The target is a DUF6984 family protein from Achromobacter.

Target sequence: MMRKLRAAEIGFLKKMIECSGCERKISWPLEDLLVEEMDDGDMGSLSFVSEKSCRALGEDIAKTEFFDKDGILVLVTLSLDNYGDLFEMDVWKTDFSRLIAFPIV

Starting nanobody (VHH), numbered sequentially along the chain: QVQLVETGGGSVQAGDSLTLSCAASERISRAYGVGWYRQVPGKEREPVAALAVPSGMTNYADSVEGRFTISRDNAKNTMYLRMSSLKPEDTAVYYCAAKYRNRYTGSRLYWGQGTQVTVSS

In silico complex, binder last:
């Protein structure tokens, strides 16, 4: 189901992009993007919706980590597709449990 | 498409040991991580054990720590859950899981069909 990014997701993504130095690669405002929640056990992974054909995974532009509220390490990778648009924010909580919350940034 | 097949489940007595196996159709060395979940009817699936593939770091649920061990054999594309000192509360369907990167749909968590473990008192 497509939806817009939540406020906590936008804040987190802005911080990832800012720290990576890749602001110039993001052509659209985050608040206008559509995402789908991935079927990954509610770990928080998002795919970015696109109408472009032959879409595929491209470059990873940012990686970060944080500890969830239960103290479990969470690894996050942000990638572009082959057109240079945002493709995926992969969120992996390393005990495979559901994500409680993105950190407030 | 990644396929995961669990084997090794069965009925045992409290205090017994049992080892579950999970054969993967894709190289386990290419996964981000692998893990085991369990589900009791009427409850949500809960994580049991996880292994981060690049680092070898493991995580266990508090209820199984010290009793269960996750491991893998990359040559056989198989992961294992060695369960010792089993308790009736460990009775559940056990699922293996692996997180792989899919070129077209992104990262995906793949699940097996599950294997029943029943522990009698």
């Amino acid at each position: 189901m497509m939806r817009k990014l939540r406020a906590a997701e936008i804040g987190f993504l802005k911080k990832m992009i800012e720290c990576s130095g890749c602001e110039r690669k993001i052509s659209w405002p985050l608040e206008d993007l559509l995402v789908e929640e991935m079927d990954d056990g509610d770990m928080g992974s998002l795919s970015f919706v696109s109408e472009k054909s032959c879409r595929a995974l491209g470059e990873d532009i940012a990686k970060t980590e944080f500890f969830d509220k239960d103290g479990i390490l969470v690894l996050v990778t942000l990638s572009l597709d082959n057109y240079g648009d945002l493709f995926e924010m992969d969120v992996w909580k390393t005990d495979f449990s559901r994500l409680i919350a993105f950190p407030i940034v | 498409q990644v396929q995961l097949v669990e084997t090794g489940g069965g009925s045992v007595q409290a205090g017994d040991s049992l080892t579950l196996s999970c054969a993967a159709s894709e190289r386990i060395s290419r996964a981000y991580g692998v893990g085991w979940y369990r589900q009791v009817p009427g409850k949500e699936r809960e994580p049991v054990a996880a292994l981060a593939v690049p680092s070898g770091m493991t995580n266990y649920a508090d209820s199984v720590e010290g009793r269960f061990t996750i491991s893998r054999d990359n040559a056989k594309n198989t992961m294992y859950l060695r369960m010792s000192s089993l308790k009736p509360e460990d009775t559940a369907v056990y699922y293996c899981a692996a997180k792989y990167r899919n070129r077209y749909t992104g990262s995906r968590l793949y699940w097996g069909q599950g294997t029943q473990v029943t522990v009698s008192s």

The structures and binding effects described here may be plausible, but all are computed and none is measured.

The first variant makes two replacements in the starting nanobody, V34Y in CDR1 and K99H in CDR3. Val34 only grazes target Phe96, whereas Lys99 forms salt bridges with target Asp40 and Asp90, hydrogen-bonds to the Val91 backbone and rests on Trp92. Predicted affinity falls sharply, and no reliable pose emerges. A shorter, mostly neutral histidine probably serves the acidic site poorly, although the bulky tyrosine may also interfere. The starting design remains the template, the best so far.

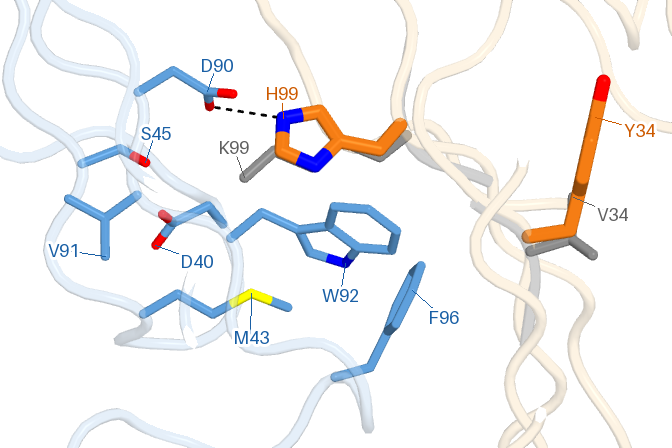
K99H and V34Y near target Asp40, Asp90, Trp92 and Phe96, with old side chains gray, new ones orange and target residues blue. Dashes in these pictures mark polar contacts in a single prediction; only those that persist from model to model count as bonds in the text.

N59Y in CDR2 is paired with R101H in CDR3. Asn59 hydrogen-bonds to the backbone of target Thr94 and touches Asp95, while Arg101 lies against target Leu57 and forms a salt bridge with Asp60. The pair is predicted to be very harmful. The binder cannot be placed with confidence, and the loss of either polar interaction could be responsible.

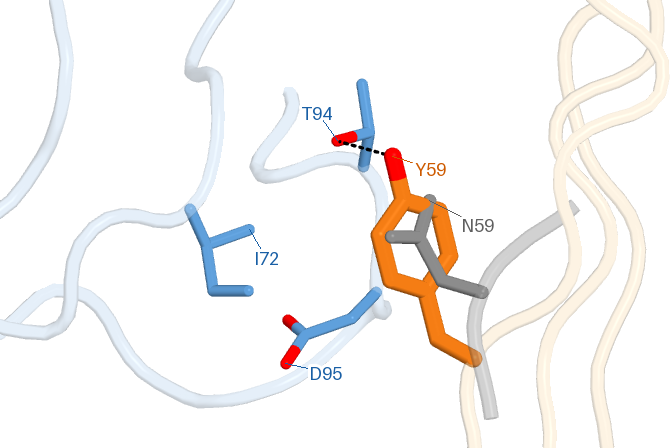
N59Y beside target Ile72, Thr94 and Asp95.

S107N alters a CDR3 serine that hydrogen-bonds to target Glu88 and Asp90. This replacement is predicted to be harmless but brings no gain, so it is not kept. Asn107 preserves the backbone and side-chain bonds to Glu88 and still touches Asp90, without bonding to it. Binder Lys99 loses its links to target Asp40 and Val91, perhaps offset by a new salt bridge from binder Arg108 to Glu88.

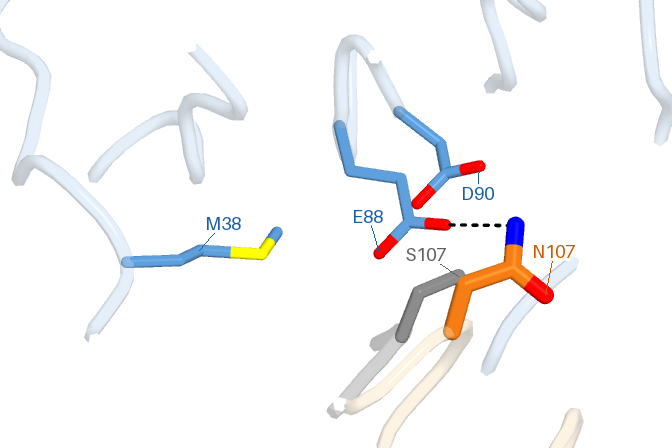
S107N with target Met38, Glu88 and Asp90.

In T105V, the original CDR3 threonine only brushes target Met38, Phe87 and Glu88. Predicted affinity rises, and this variant becomes the template. Val105 itself makes just marginal contact with Phe87 and Glu88. Elsewhere, binder Arg101 gains a hydrogen bond to target Ser79, binder Lys99 trades its salt bridge with target Asp40 for packing against Phe96, and binder Ser107 loses its bond to target Asp90. Exchanging a hydroxyl for a methyl may therefore help indirectly, by changing how the loop settles.

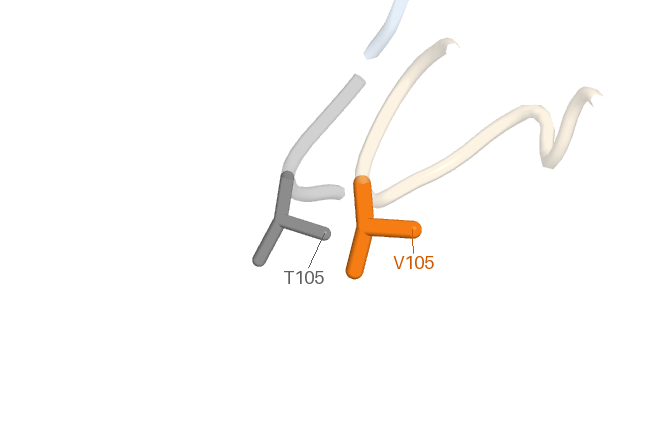
T105V, with no target residue near enough to be drawn.

R101N and R103L together remove two CDR3 arginines. Arg101 engages target Leu57, Asp60 and Ser79, and Arg103 shares a main-chain hydrogen bond with Leu57. The result is a steep fall in predicted affinity, with no trustworthy pose. Asparagine lacks the reach and charge for the Asp60 salt bridge, a likely cause, though the leucine's contribution cannot be separated.

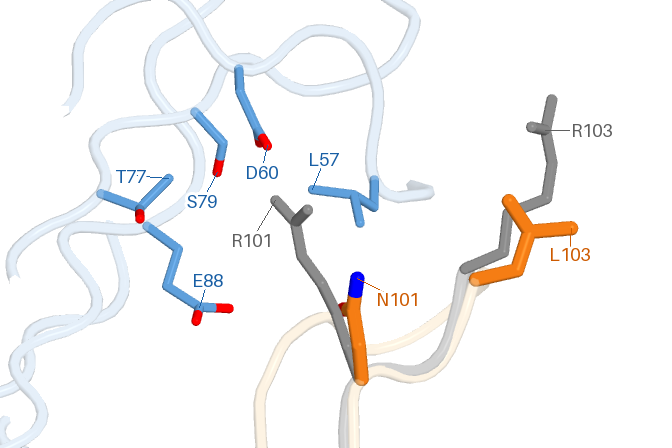
R101N and R103L near target Leu57, Asp60 and Ser79.

The next variant combines V34I with A52R in CDR2. Val34 lies at the edge of target Phe96, and Ala52 sits against target Trp92. The combination is predicted to be helpful, and both replacements enter the template. Ile34 remains peripheral, but Arg52 reaches target Leu75 as well as Trp92, while binder Met57 and Asn59 let go of target Thr94. The long arginine may cover more of this hydrophobic patch, or isoleucine may improve the nanobody's internal packing.

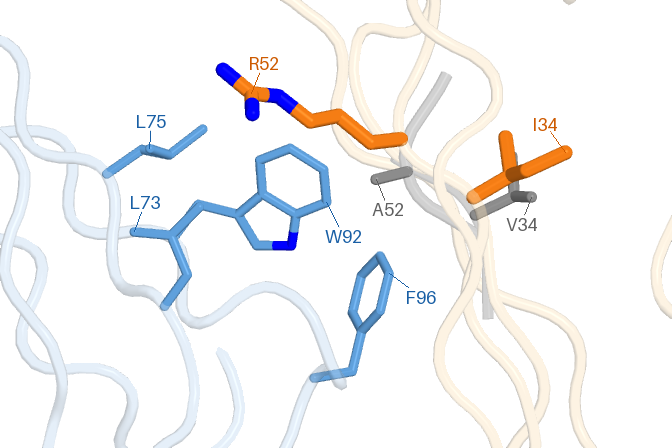
A52R and V34I with target Leu73, Leu75, Trp92 and Phe96.

N102I and Y104E change the middle of CDR3, where Asn102 lightly touches target Leu57 and Tyr104 leans on target Ala56. With this pair predicted affinity rises, and both are carried forward. Ile102 has no lasting target contact, and Glu104 merely skirts target Arg55 and Ala56. Binder Arg103 now covers Ala56, and binder Arg108 hydrogen-bonds to target Ser47. A negative charge near Arg55 could be favorable, as could a shift in the loop, but neither replacement can be credited alone.

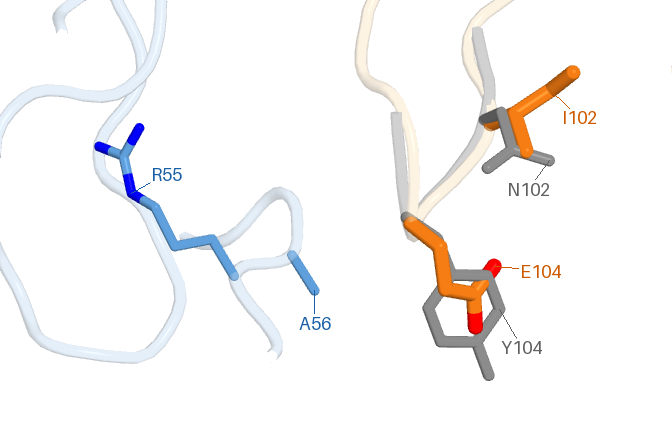
Y104E and N102I near target Arg55 and Ala56.

G33A in CDR1 is introduced with S107T. Gly33 scarcely reaches target Trp92 and Phe96, while Ser107 bonds to target Glu88 and rests against Asp90. These replacements are predicted to be harmful. Ala33 packs against both aromatic rings and Thr107 keeps the serine's contacts, yet binder Arg52 parts from target Leu75 and binder Lys99 from target Phe96. Either added methyl group might nudge the surfaces out of register.

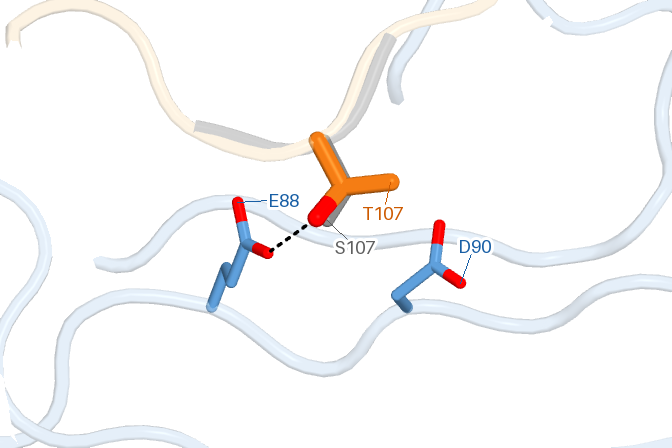
S107T beside target Glu88 and Asp90.

Made alone, S107T changes the same serine next to target Glu88 and Asp90 while leaving binder Gly33 in place. Predicted affinity again falls, so the threonine is sufficient for a loss. Its local bonds survive, but the same packing against target Leu75 and Phe96 disappears. Since asparagine was tolerated in the starting design, branching close to the backbone is a likelier problem than size alone.

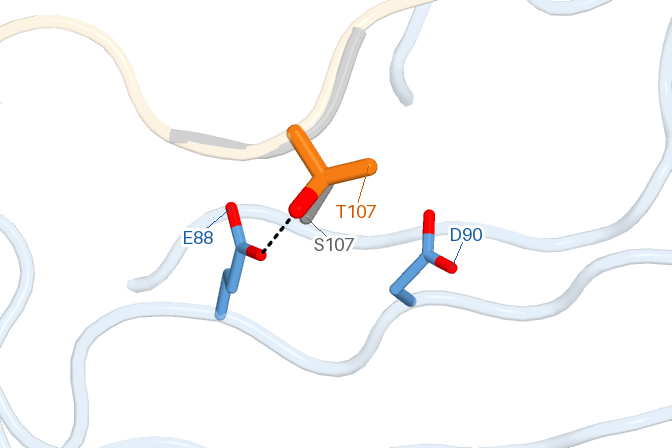
The single replacement S107T with target Glu88 and Asp90.

R101F and S107H place rings at two CDR3 positions, where Arg101 meets target Leu57, Asp60 and Ser79, and Ser107 meets target Glu88 and Asp90. A large fall in predicted affinity follows. Phe101 retains only Leu57. His107 touches target Thr77 and Asp90 and keeps the backbone bond to Glu88, but not the side-chain bond. The missing polar interactions probably outweigh the new packing, and binder Glu44 also comes close to the similarly charged target Asp42.

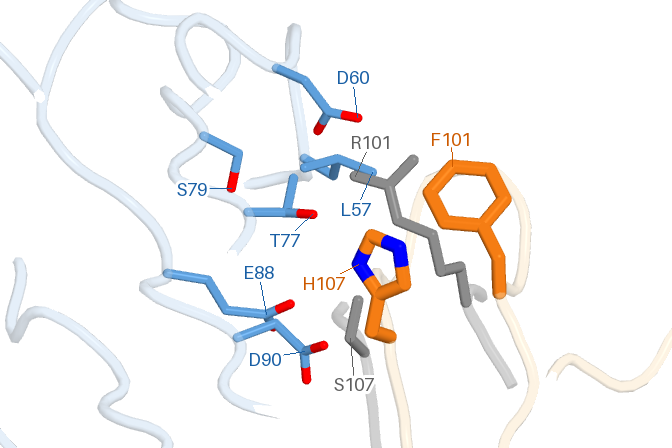
S107H and R101F among target Leu57, Asp60, Thr77, Ser79, Glu88 and Asp90.

Another variant joins Y32L in CDR1 to I102S. In the template, Tyr32 hydrogen-bonds to target Asp90 and lies against Trp92, whereas Ile102 has no stable partner on the target. The change is predicted to be harmful. Leu32 still meets Trp92 but has no hydroxyl for Asp90, and Ser102 only skims target Leu57. Packing against target Ala56, Leu75 and Phe96 is also lost, which may add to the cost.

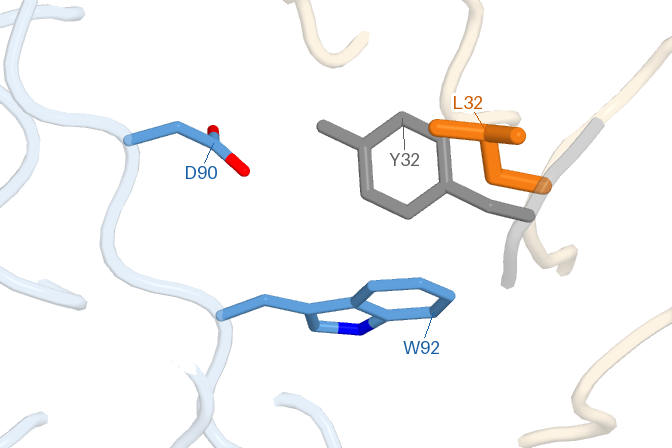
Y32L next to target Asp90 and Trp92.

Y32L by itself isolates the tyrosine that spans target Asp90 and Trp92. Here too, predicted affinity falls. Leucine keeps only the Trp92 contact, binder Arg52 shifts from target Leu75 to Thr94, and binder Lys99 leaves target Phe96. Tyrosine appears to suit the site because it offers both a ring to the tryptophan and a hydrogen-bond donor to the aspartate.

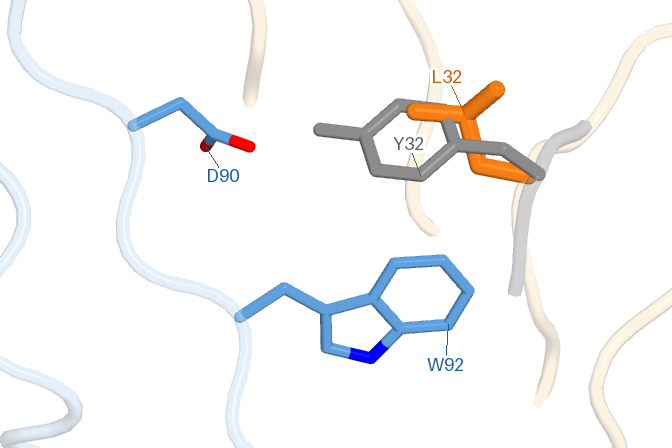
The single replacement Y32L with target Asp90 and Trp92.

R30S in CDR1 accompanies S107T. Arg30 makes no persistent target contact, unlike Ser107 with its bonds to target Glu88. Together the two are predicted to be harmful. Ser30 is equally detached and Thr107 holds its local contacts, but binder Tyr32 loses its bond to target Asp90, and binder Lys99 its contact with target Phe96. The threonine alone could account for this result.

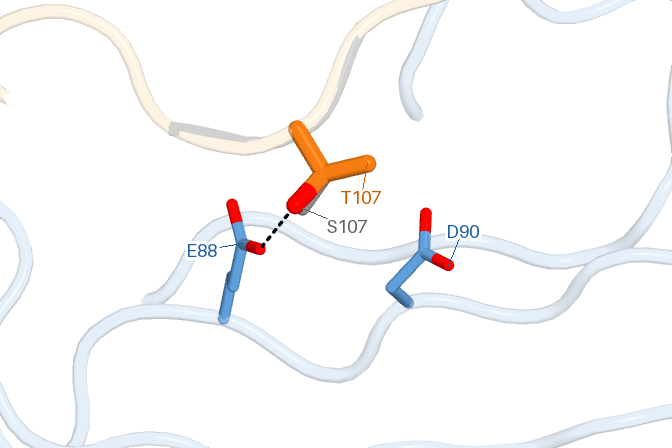
S107T alongside target Glu88 and Asp90.

S107K puts a long, positive side chain in place of the serine that touches target Glu88 and Asp90. Despite the complementary charges, predicted affinity falls steeply. Lys107 engages neither acid and only grazes target Met38. Although a few contacts form elsewhere, the hydrogen bonds from binder Arg101 to target Ser79 and from binder Arg103 to target Leu57 break. Lysine probably does not fit and displaces the loop.

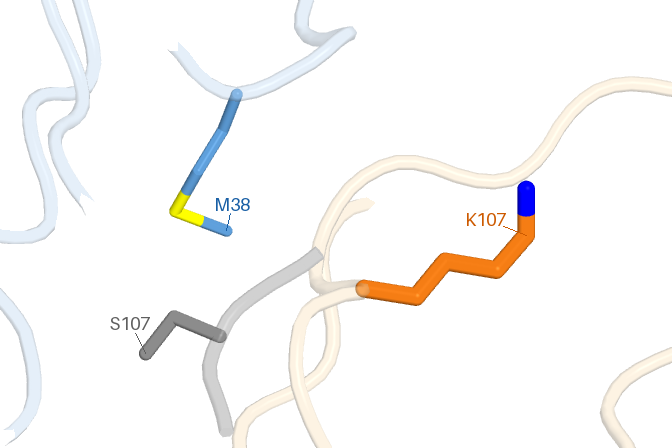
S107K near target Met38, with the old binder laid onto the new pose.

R103K exchanges one basic residue for another where Arg103 rests on target Ala56 and bonds to the Leu57 backbone. Predicted affinity is essentially unchanged, and the template keeps its arginine. Lys103 gives up Ala56 but retains the bond, while binder Lys99 regains its bond to target Val91. The tolerance is plausible because a bond between backbones needs no particular side chain.

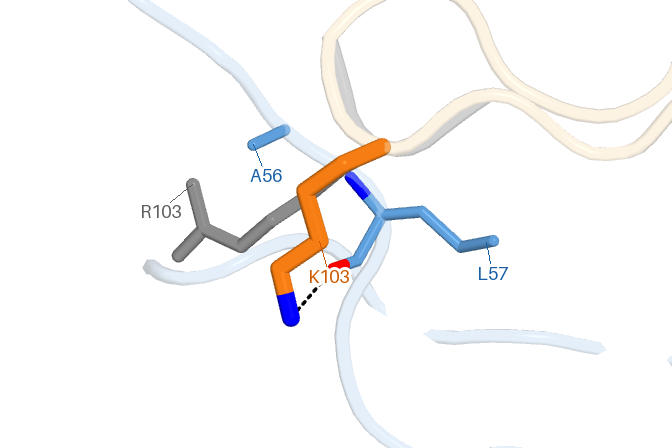
R103K beside target Ala56 and Leu57.

R101L changes only the arginine that contacts target Leu57, Asp60 and Ser79. It is predicted to be severely harmful. Leu101 preserves the packing against Leu57 but can form neither the salt bridge nor the hydrogen bond, and binder Arg108 loses its bond to target Ser47. Arginine's charged tip thus seems important, consistent with the variants carrying histidine, asparagine or phenylalanine here.

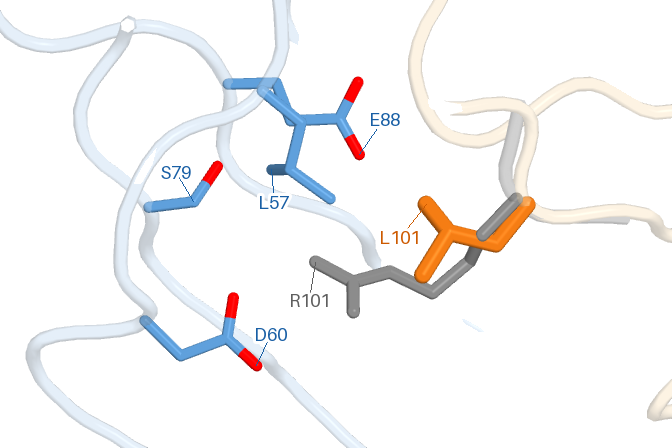
R101L with target Leu57, Asp60, Ser79 and Glu88.

I34V and R52L revisit two earlier sites, where Ile34 faintly touches target Phe96 and Arg52 lies across target Leu75 and Trp92. Predicted affinity falls relative to the template. Val34 stays marginal, Leu52 contacts target Trp92 and Thr94 but misses Leu75, and binder Arg108 no longer bonds to target Ser47. Reach may matter more than hydrophobicity at position 52, although the return to valine could also contribute.

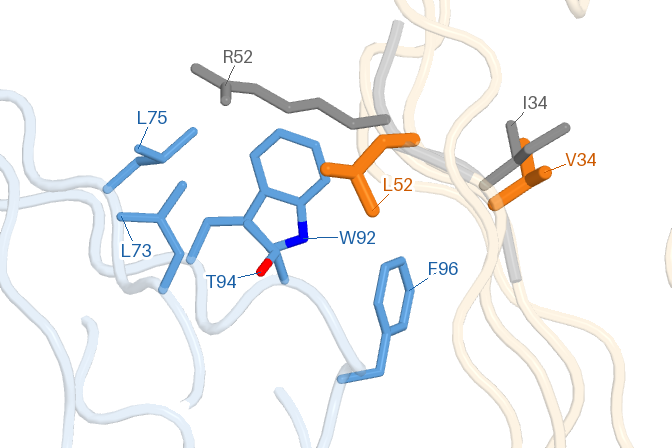
R52L and I34V near target Leu75, Trp92, Thr94 and Phe96.

The best design overall carries V34I, A52R, N102I, Y104E and T105V. Its interface is modelled with confidence, and its predicted affinity is far above that of the starting nanobody.

Final sequence: QVQLVETGGGSVQAGDSLTLSCAASERISRAYGIGWYRQVPGKEREPVAALRVPSGMTNYADSVEGRFTISRDNAKNTMYLRMSSLKPEDTAVYYCAAKYRIREVGSRLYWGQGTQVTVSS

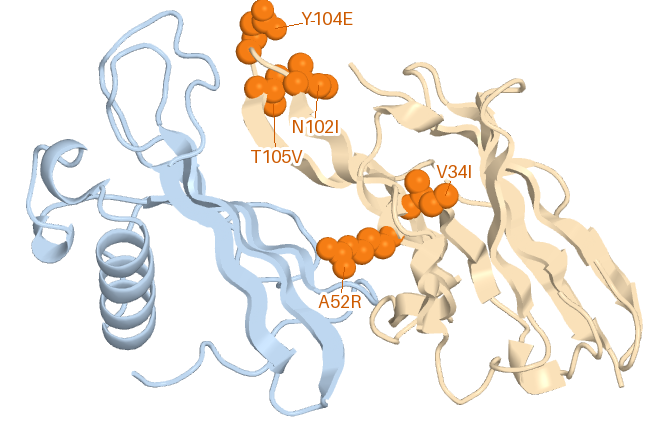
The whole final complex, with the target pale blue, the binder pale orange and side chains that differ from the start as orange spheres.

The predictions favor a binder that meets this target's acidic residues with well-placed basic and polar groups from CDR3. These are Arg101 for target Asp60 and Ser79, Lys99 for target Asp90, and Arg108 with a compact polar residue at 107, serine or possibly asparagine, for target Glu88. Binder position 103 bonds through its backbone and accepts arginine or lysine.

Around target Trp92, the models prefer tyrosine at binder position 32 and a long arginine at 52, the latter introduced together with Ile34. Binder Tyr37, Glu44, Pro47 and Ala50 hold the target loop from Asp95 to Arg98, though their tolerance of change is untested. At the margin of the interface, the predictions favor valine at 105 and the pairing of binder Ile102 with Glu104. They argue against removing the charge at 101 and probably at 99, against leucine at 32, and against threonine, lysine or perhaps histidine at 107, where fit appears to count for more than opposite charge.